Side-chain preferences of a minibinder against a DUF2524 protein

The target is a DUF2524 domain-containing protein from Bacillales, and the sequence used here may represent a single domain of it.

Target sequence: MATRQSVEDCMNRCEDAILYANEQLDEALRQGFYQDAEFSEAQADLEQAVMELEKLKDSSNAQQREQLDRTRLKVQQLQNQMILQNQERPPYGTMM

The site is largely helical and draws on two stretches of the target. One is rich in acidic residues interspersed with amides and leucines, while the other runs from basic residues into a patch of glutamines and leucines. An 81-residue minibinder meets this surface with its first and third helices.

Starting binder sequence: SPEEEKERLEAKIESIVAQMADIVADLMPNADEEDRRLIAEAERLMAIPPEDFSEEQLERLLELMMELTRREIEAFRAARQ

Folding the sequences together gives this model.
Amino acid sequence: MATRQSVEDCMNRCEDAILYANEQLDEALRQGFYQDAEFSEAQADLEQAVMELEKLKDSSNAQQREQLDRTRLKVQQLQNQMILQNQERPPYGTMM
Amino acid sequence: SPEEEKERLEAKIESIVAQMADIVADLMPNADEEDRRLIAEAERLMAIPPEDFSEEQLERLLELMMELTRREIEAFRAARQ
Repeated sequence: MATRQSVEDCMNRCEDAILYANEQLDEALRQGFYQDAEFSEAQADLEQAVMELEKLKDSSNAQQREQLDRTRLKVQQLQNQMILQNQERPPYGTMM
Repeated sequence: SPEEEKERLEAKIESIVAQMADIVADLMPNADEEDRRLIAEAERLMAIPPEDFSEEQLERLLELMMELTRREIEAFRAARQ
């Protein structure tokens, strides 16, 4: 059952993941290259945030779901930006 | 190929502009003076056709996106406090 605090904590964690991913994207732009581990960690944090957010939606009321959905969209936008930035790196097999 | 790289870069710029438009829409109702100054600069960059962006303009657009994202998150957190 979702409480106000649990939804708030989830959104704070999603926002922390967004801020960390922003930092990794900024470093990639400035240097052209970055540590693969830190960039991958930021992507994993965003994926984890999505999983927590979607799980919490099942027990959330309509207002809480709207807040979580808005946060989900922001996470997805940043995930898309990181995918586009990865295309700037040396060739990486993308046969998928 | 140079054509594919150009298309990829233009798509990246279009995606950034779309994301900035969303951030601006979220910030504007409660924007303070600094928010409005940053938004005005962002909107000027967003008006540049994707094929005309210099590297410096793209770097600045991304800096603005990151700063406006931080400000948006702080505003959301303040509203929840």

All structures and verdicts on binding below come from computation, and none rests on an experimental measurement. In the starting model, binder helix 1 lies along the target from Arg70 to Glu88, while helix 3 mainly follows the stretch from Glu8 to Arg30. Each round makes one or more swaps in the incumbent, the best design so far, and is judged against it.

1. K12L is predicted to be highly advantageous, and the variant becomes the incumbent. In binder helix 1, Lys12 forms a hydrogen bond with target Gln85, whereas leucine rests against target Gln81 and Leu84. Binder Ala11 and Ile16 also gain contact with target Leu84 and Gln81, respectively, although binder Arg77 stops packing against target Glu15. The likely explanation is that a nonpolar side chain fits this patch more closely than a charged one and helps its neighbours settle there.

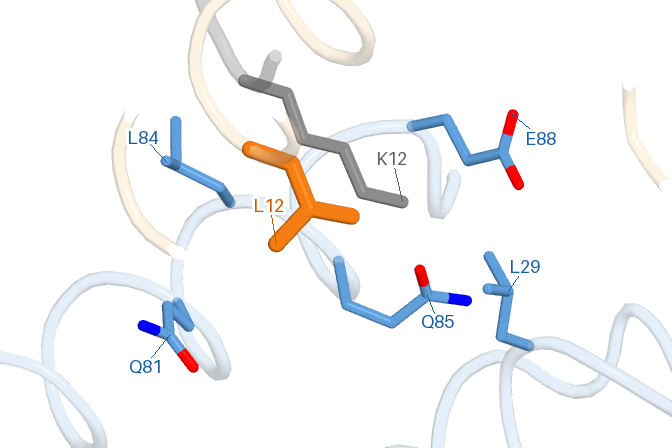
The K12L swap, with the old side chain in gray, the new one in orange, and target residues including Gln81, Leu84 and Gln85 in blue. Each close-up shows one of several predicted models, with close polar atoms joined by dashes; the discussion ignores those that don't recur across predictions.

2. With R80Y, the modelled interface deteriorates sharply. Arg80, at the end of binder helix 3, makes a hydrogen bond to target Asn12 and a salt bridge to Glu15. Tyrosine makes neither and only grazes target Gln67, while binder Arg77 loses its hydrogen bond to the backbone of target Asn12. New contacts from binder Phe76 to target Met11 and Gln67 apparently cannot replace this polar network.

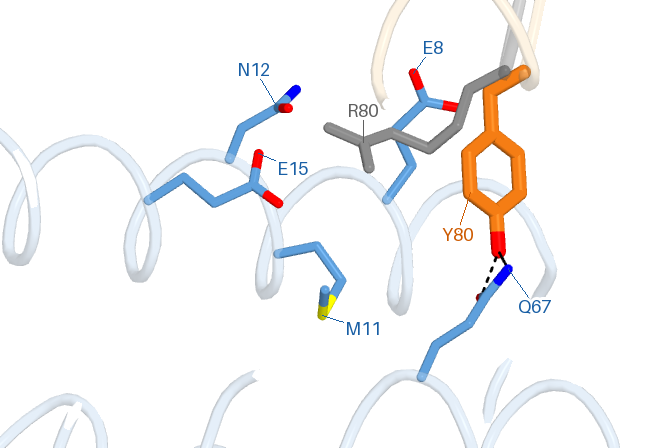
R80Y beside target Glu8, Met11, Asn12, Glu15 and Gln67.

3. L12Q is predicted to be damaging. Glutamine still lies against target Gln81 and Leu84 and even adds a hydrogen bond to Gln81. However, binder Ala11 parts from target Leu84, and binder Ser15 loses a backbone hydrogen bond with Gln81. A polar amide is costlier to bury than leucine, which may outweigh the bond it forms.

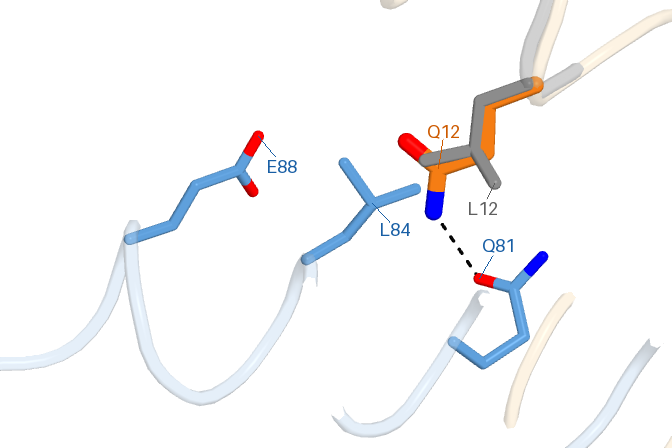
L12Q near target Gln81, Leu84 and Glu88, with the old binder superimposed on the new pose.

4. The pair L12P+Q19E is predicted to be severely damaging. The binder shifts on the target, and Pro12 keeps contact with target Leu84 but not Gln81. Further along helix 1, Glu19 still touches target Gln77 but trades the hydrogen bond to Gln81 for a salt bridge with Lys74. Proline tends to distort helices and is a plausible cause, though the effects of the two swaps cannot be separated.

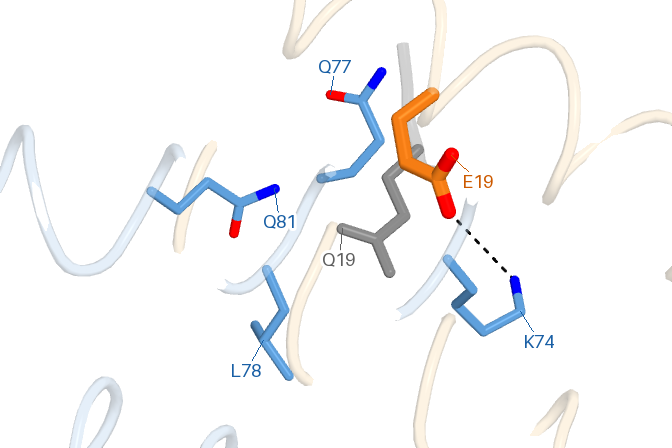
Q19E among target Lys74, Gln77, Leu78 and Gln81.

5. L12G causes a large deterioration in the modelled interface. Where leucine covers target Gln81 and Leu84, glycine scarcely reaches Leu84. Binder Ala11 loses its contact there too, and binder Ser15 no longer hydrogen-bonds to target Gln81. Both the missing bulk and glycine's weak preference for helices may contribute, and Leu12 stays.

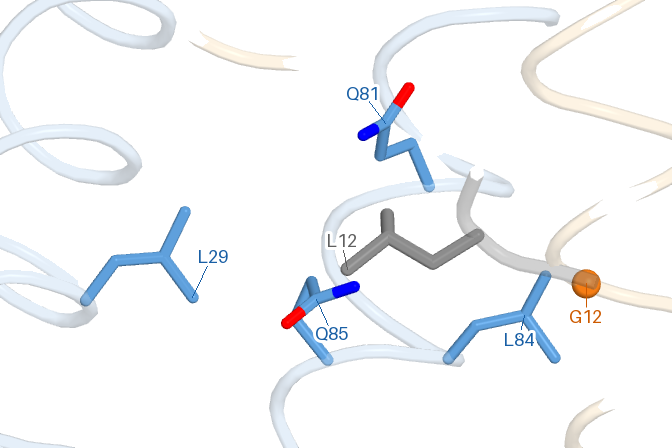
L12G with target Leu29, Gln81, Leu84 and Gln85.

6. Under Q19F+T69S the modelled interface improves, and both swaps are carried forward. Binder Phe19 gives up the glutamine's hydrogen bond to target Gln81 but spreads across Lys74, Gln77 and Leu78. In helix 3, Thr69 only skims target Ile18, Leu19 and Asn22, whereas serine forms a hydrogen bond with Asn22. Binder Ile73 also gains contact with target Ile18. The benefit could come from broader packing, the new bond or both.

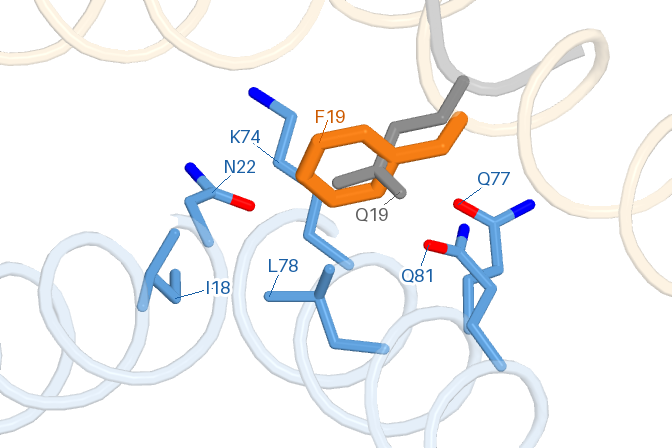
Q19F and target residues including Lys74, Gln77, Leu78 and Gln81.

7. M66K is predicted to be tolerated, with no clear gain, so the incumbent stands. Met66 in binder helix 3 lies against target Asn22 and Asp26. Lysine preserves these contacts and adds salt bridges to target Glu23 and Asp26. Its charge suits this acidic patch, but exposed ion pairs compete with water, which may explain why they bring so little.

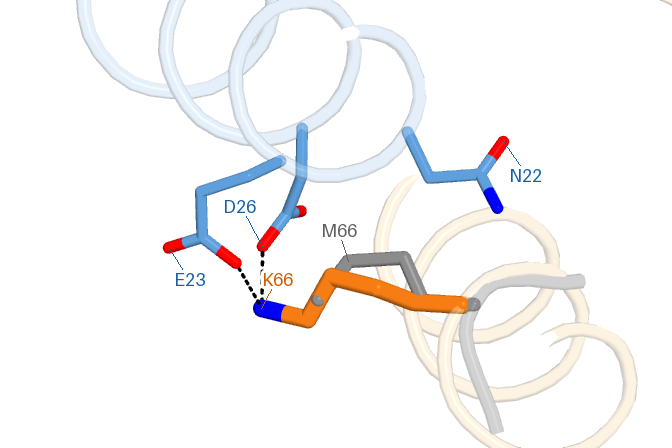
M66K facing target Asn22, Glu23 and Asp26.

8. L62H leaves the modelled interface about as good as before and is not retained. Leu62, early in binder helix 3, touches target Leu29, and histidine extends that contact to Leu25 and Asp26. The ring's wider reach may be offset by its greater polarity beside the target's leucines.

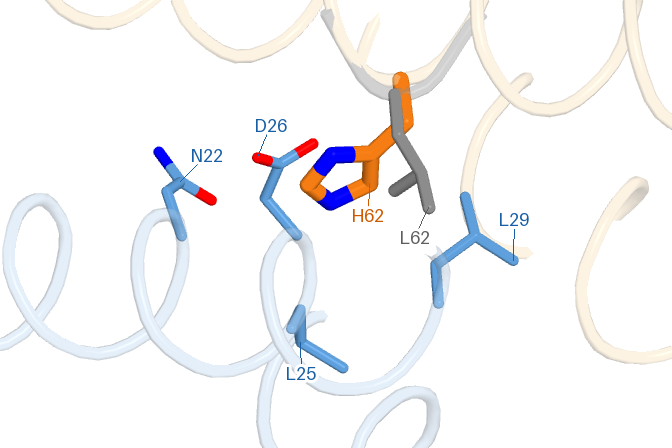
L62H alongside target Asn22, Leu25, Asp26 and Leu29.

9. With I73T, the modelled interface deteriorates. Ile73 in binder helix 3 spans target Glu15, Ile18 and Leu19, but threonine no longer reaches Ile18. The smaller, more polar side chain probably covers this hydrophobic spot less well, and the incumbent keeps isoleucine.

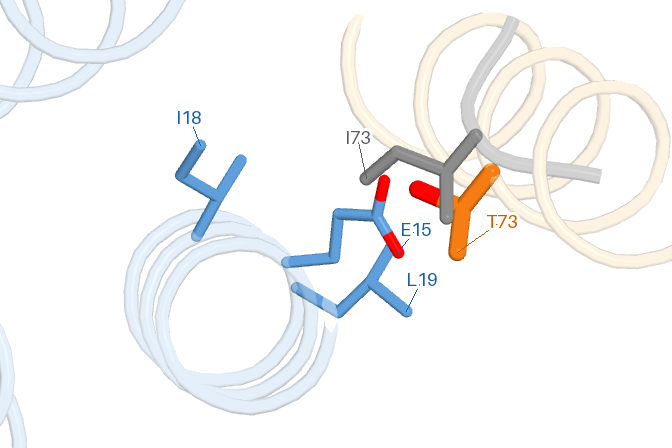
I73T against target Glu15, Ile18 and Leu19.

10. R80K is predicted to be strongly damaging. Lysine retains the hydrogen bond to target Asn12 but loses both the contact with Glu8 and the salt bridge to Glu15. Positive charge alone therefore seems insufficient. Arginine's longer reach and broad guanidinium group plausibly let it engage several partners at once, which neither lysine nor tyrosine manages here.

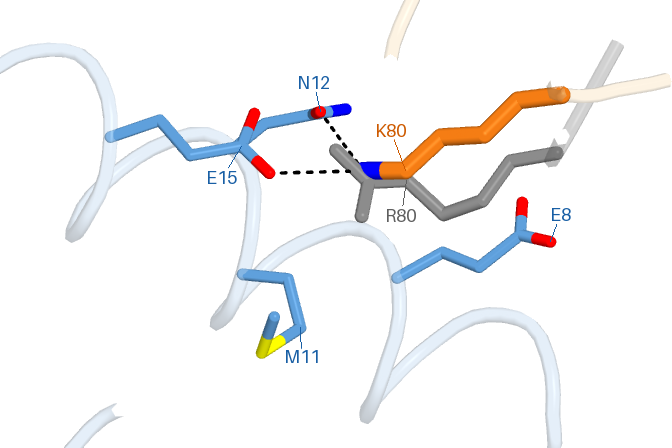
R80K near target Glu8, Met11, Asn12 and Glu15.

11. M65Q is predicted to be advantageous and enters the incumbent. Met65 in binder helix 3 makes only glancing contact with target Asn22, Leu25, Leu78 and Gln81. Glutamine hydrogen-bonds to both Asn22 and Gln81, linking the two stretches of the site. Binder Leu62 gains contact with target Leu25, while binder Ser15 lets go of target Gln81. An amide can both donate and accept hydrogen bonds, which probably suits a position between two target amides.

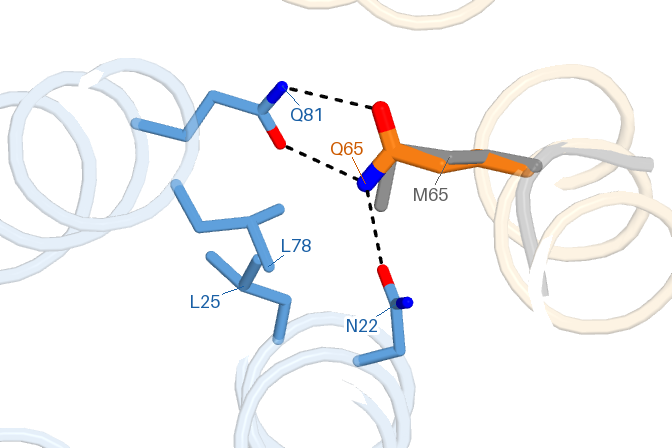
M65Q amid target Asn22, Leu25, Leu78 and Gln81.

12. The charge reversal E63R is predicted to be tolerated but brings no advantage, and it is set aside. Glu63 in binder helix 3 is only marginally in contact with target Asp26 and Arg30. Arginine forms a salt bridge with Asp26 but also approaches the positive Arg30, so attraction and repulsion may roughly cancel.

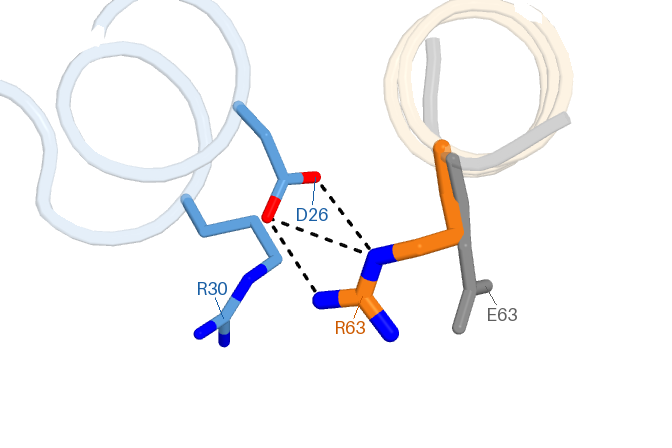
E63R with target Asp26 and Arg30.

13. F19R makes little difference to the predicted outcome, and Phe19 remains. Arginine keeps the contacts with target Gln77 and Leu78, drops the one with Lys74 and hydrogen-bonds to Asn22. Binder Gln65 meanwhile loses its own bond to target Asn22, which suggests that one interaction simply replaces another.

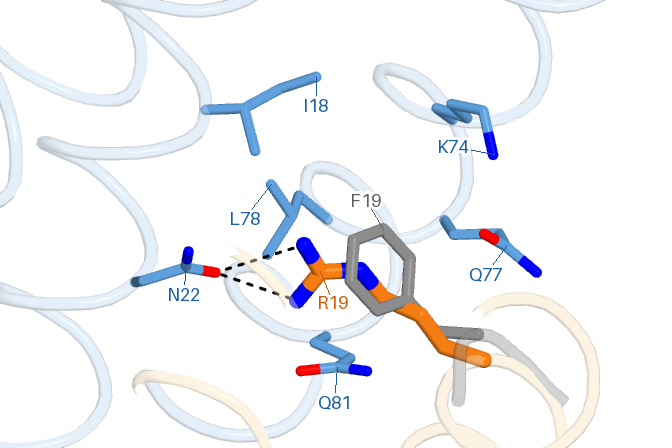
F19R and target residues including Asn22, Lys74, Gln77 and Leu78.

14. M66K, now made next to binder Gln65, is again predicted to be tolerated without displacing the incumbent. Both methionine and lysine lie against target Asn22, Glu23 and Asp26. Lysine adds salt bridges to the two acids but also sits close to target Arg30. Competition from water, joined here by a nearby like charge, may absorb the benefit.

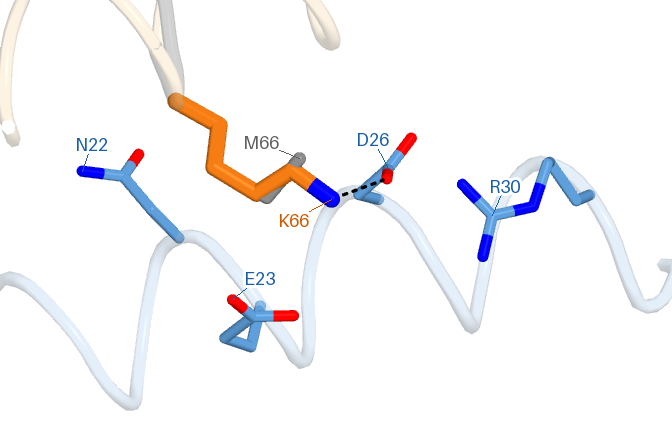
M66K beside target Asn22, Glu23, Asp26 and Arg30.

15. After D26M, the modelled interface neither improves nor deteriorates appreciably, and the swap is not kept. The binder's Asp26, in helix 1, forms salt bridges with target Arg70 and Lys74, whereas methionine merely leans on Arg70. Binder Asp22 takes up a salt bridge with target Lys74, which may compensate for the loss.

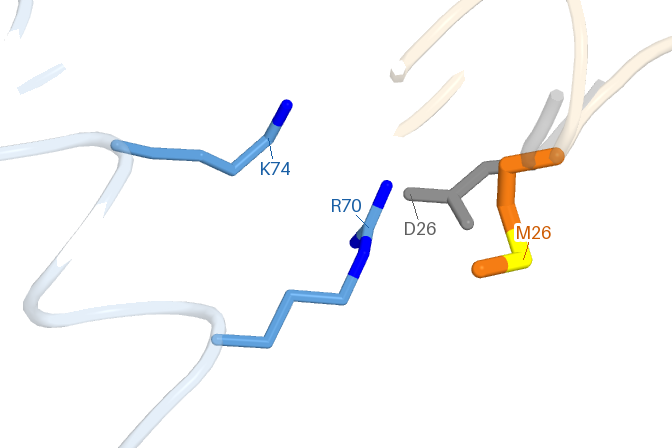
D26M opposite target Arg70 and Lys74.

16. F19H is predicted to be tolerated, leaving the incumbent in place. Histidine covers target Lys74, Gln77 and Leu78 as phenylalanine does and adds a hydrogen bond to Gln77. The shared packing appears to matter more than the extra bond.

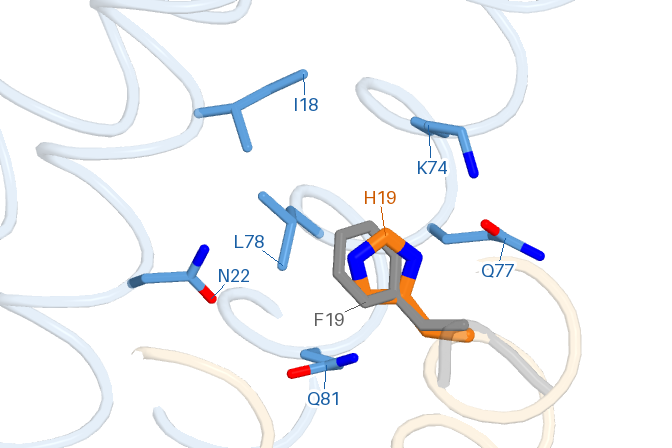
F19H with target residues including Lys74, Gln77 and Leu78.

17. With R8Q+F19L, the modelled interface holds roughly level, and neither swap is adopted. Arg8, near the start of binder helix 1, touches target Leu84 and the loop residue Gln87, while glutamine reaches only Gln87. Binder Leu19 maintains the contacts with target Lys74, Gln77 and Leu78, and binder Ser15 gains a hydrogen bond to Gln77. At least in this pairing, position 19 does not seem to need an aromatic ring.

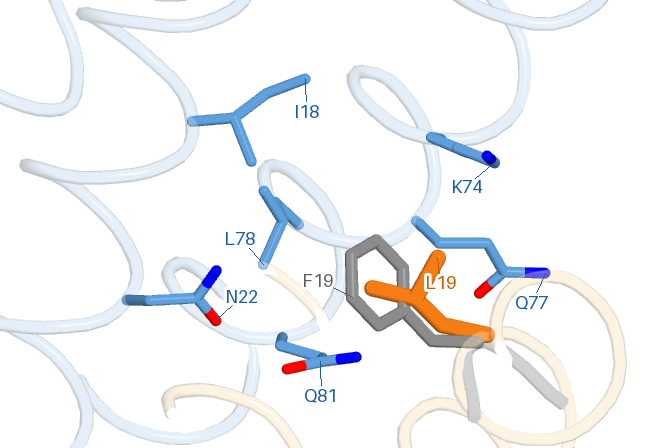
F19L among target residues including Lys74, Gln77, Leu78 and Gln81.

The best design overall is the incumbent from round 11, which carries K12L+Q19F+M65Q+T69S. Its interface is modelled with confidence and is predicted to be far better than that of the starting design.

Final binder sequence: SPEEEKERLEALIESIVAFMADIVADLMPNADEEDRRLIAEAERLMAIPPEDFSEEQLERLLELQMELSRREIEAFRAARQ

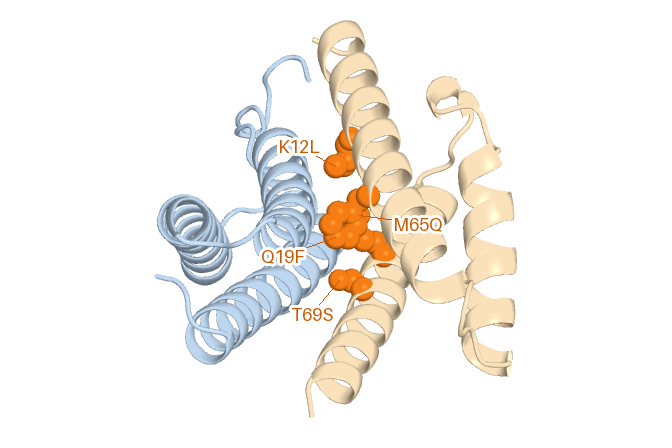
The whole final complex, with the target in pale blue, the binder in pale orange, and side chains that differ from the start as orange spheres.

The predictions favor a binder held by both nonpolar packing and well-placed polar groups. Binder position 12 does best with leucine against target Gln81 and Leu84, and position 73 with isoleucine over target Ile18 and Leu19. Position 80 calls for arginine to engage target Glu8, Asn12 and Glu15, and position 65 benefits from a glutamine bridging target Asn22 and Gln81. Binder Phe19 and Ser69 are favored as a pair, although position 19 accepts other side chains that reach target Gln77 and Leu78.

Binder positions 26, 62, 63 and 66 accommodate the swaps tried, but extra salt bridges to target Glu23 or Asp26 bring no predicted gain. The models argue against lysine, glutamine, glycine and probably proline at binder position 12, against threonine at position 73, and against replacing Arg80 with tyrosine or even the similarly charged lysine.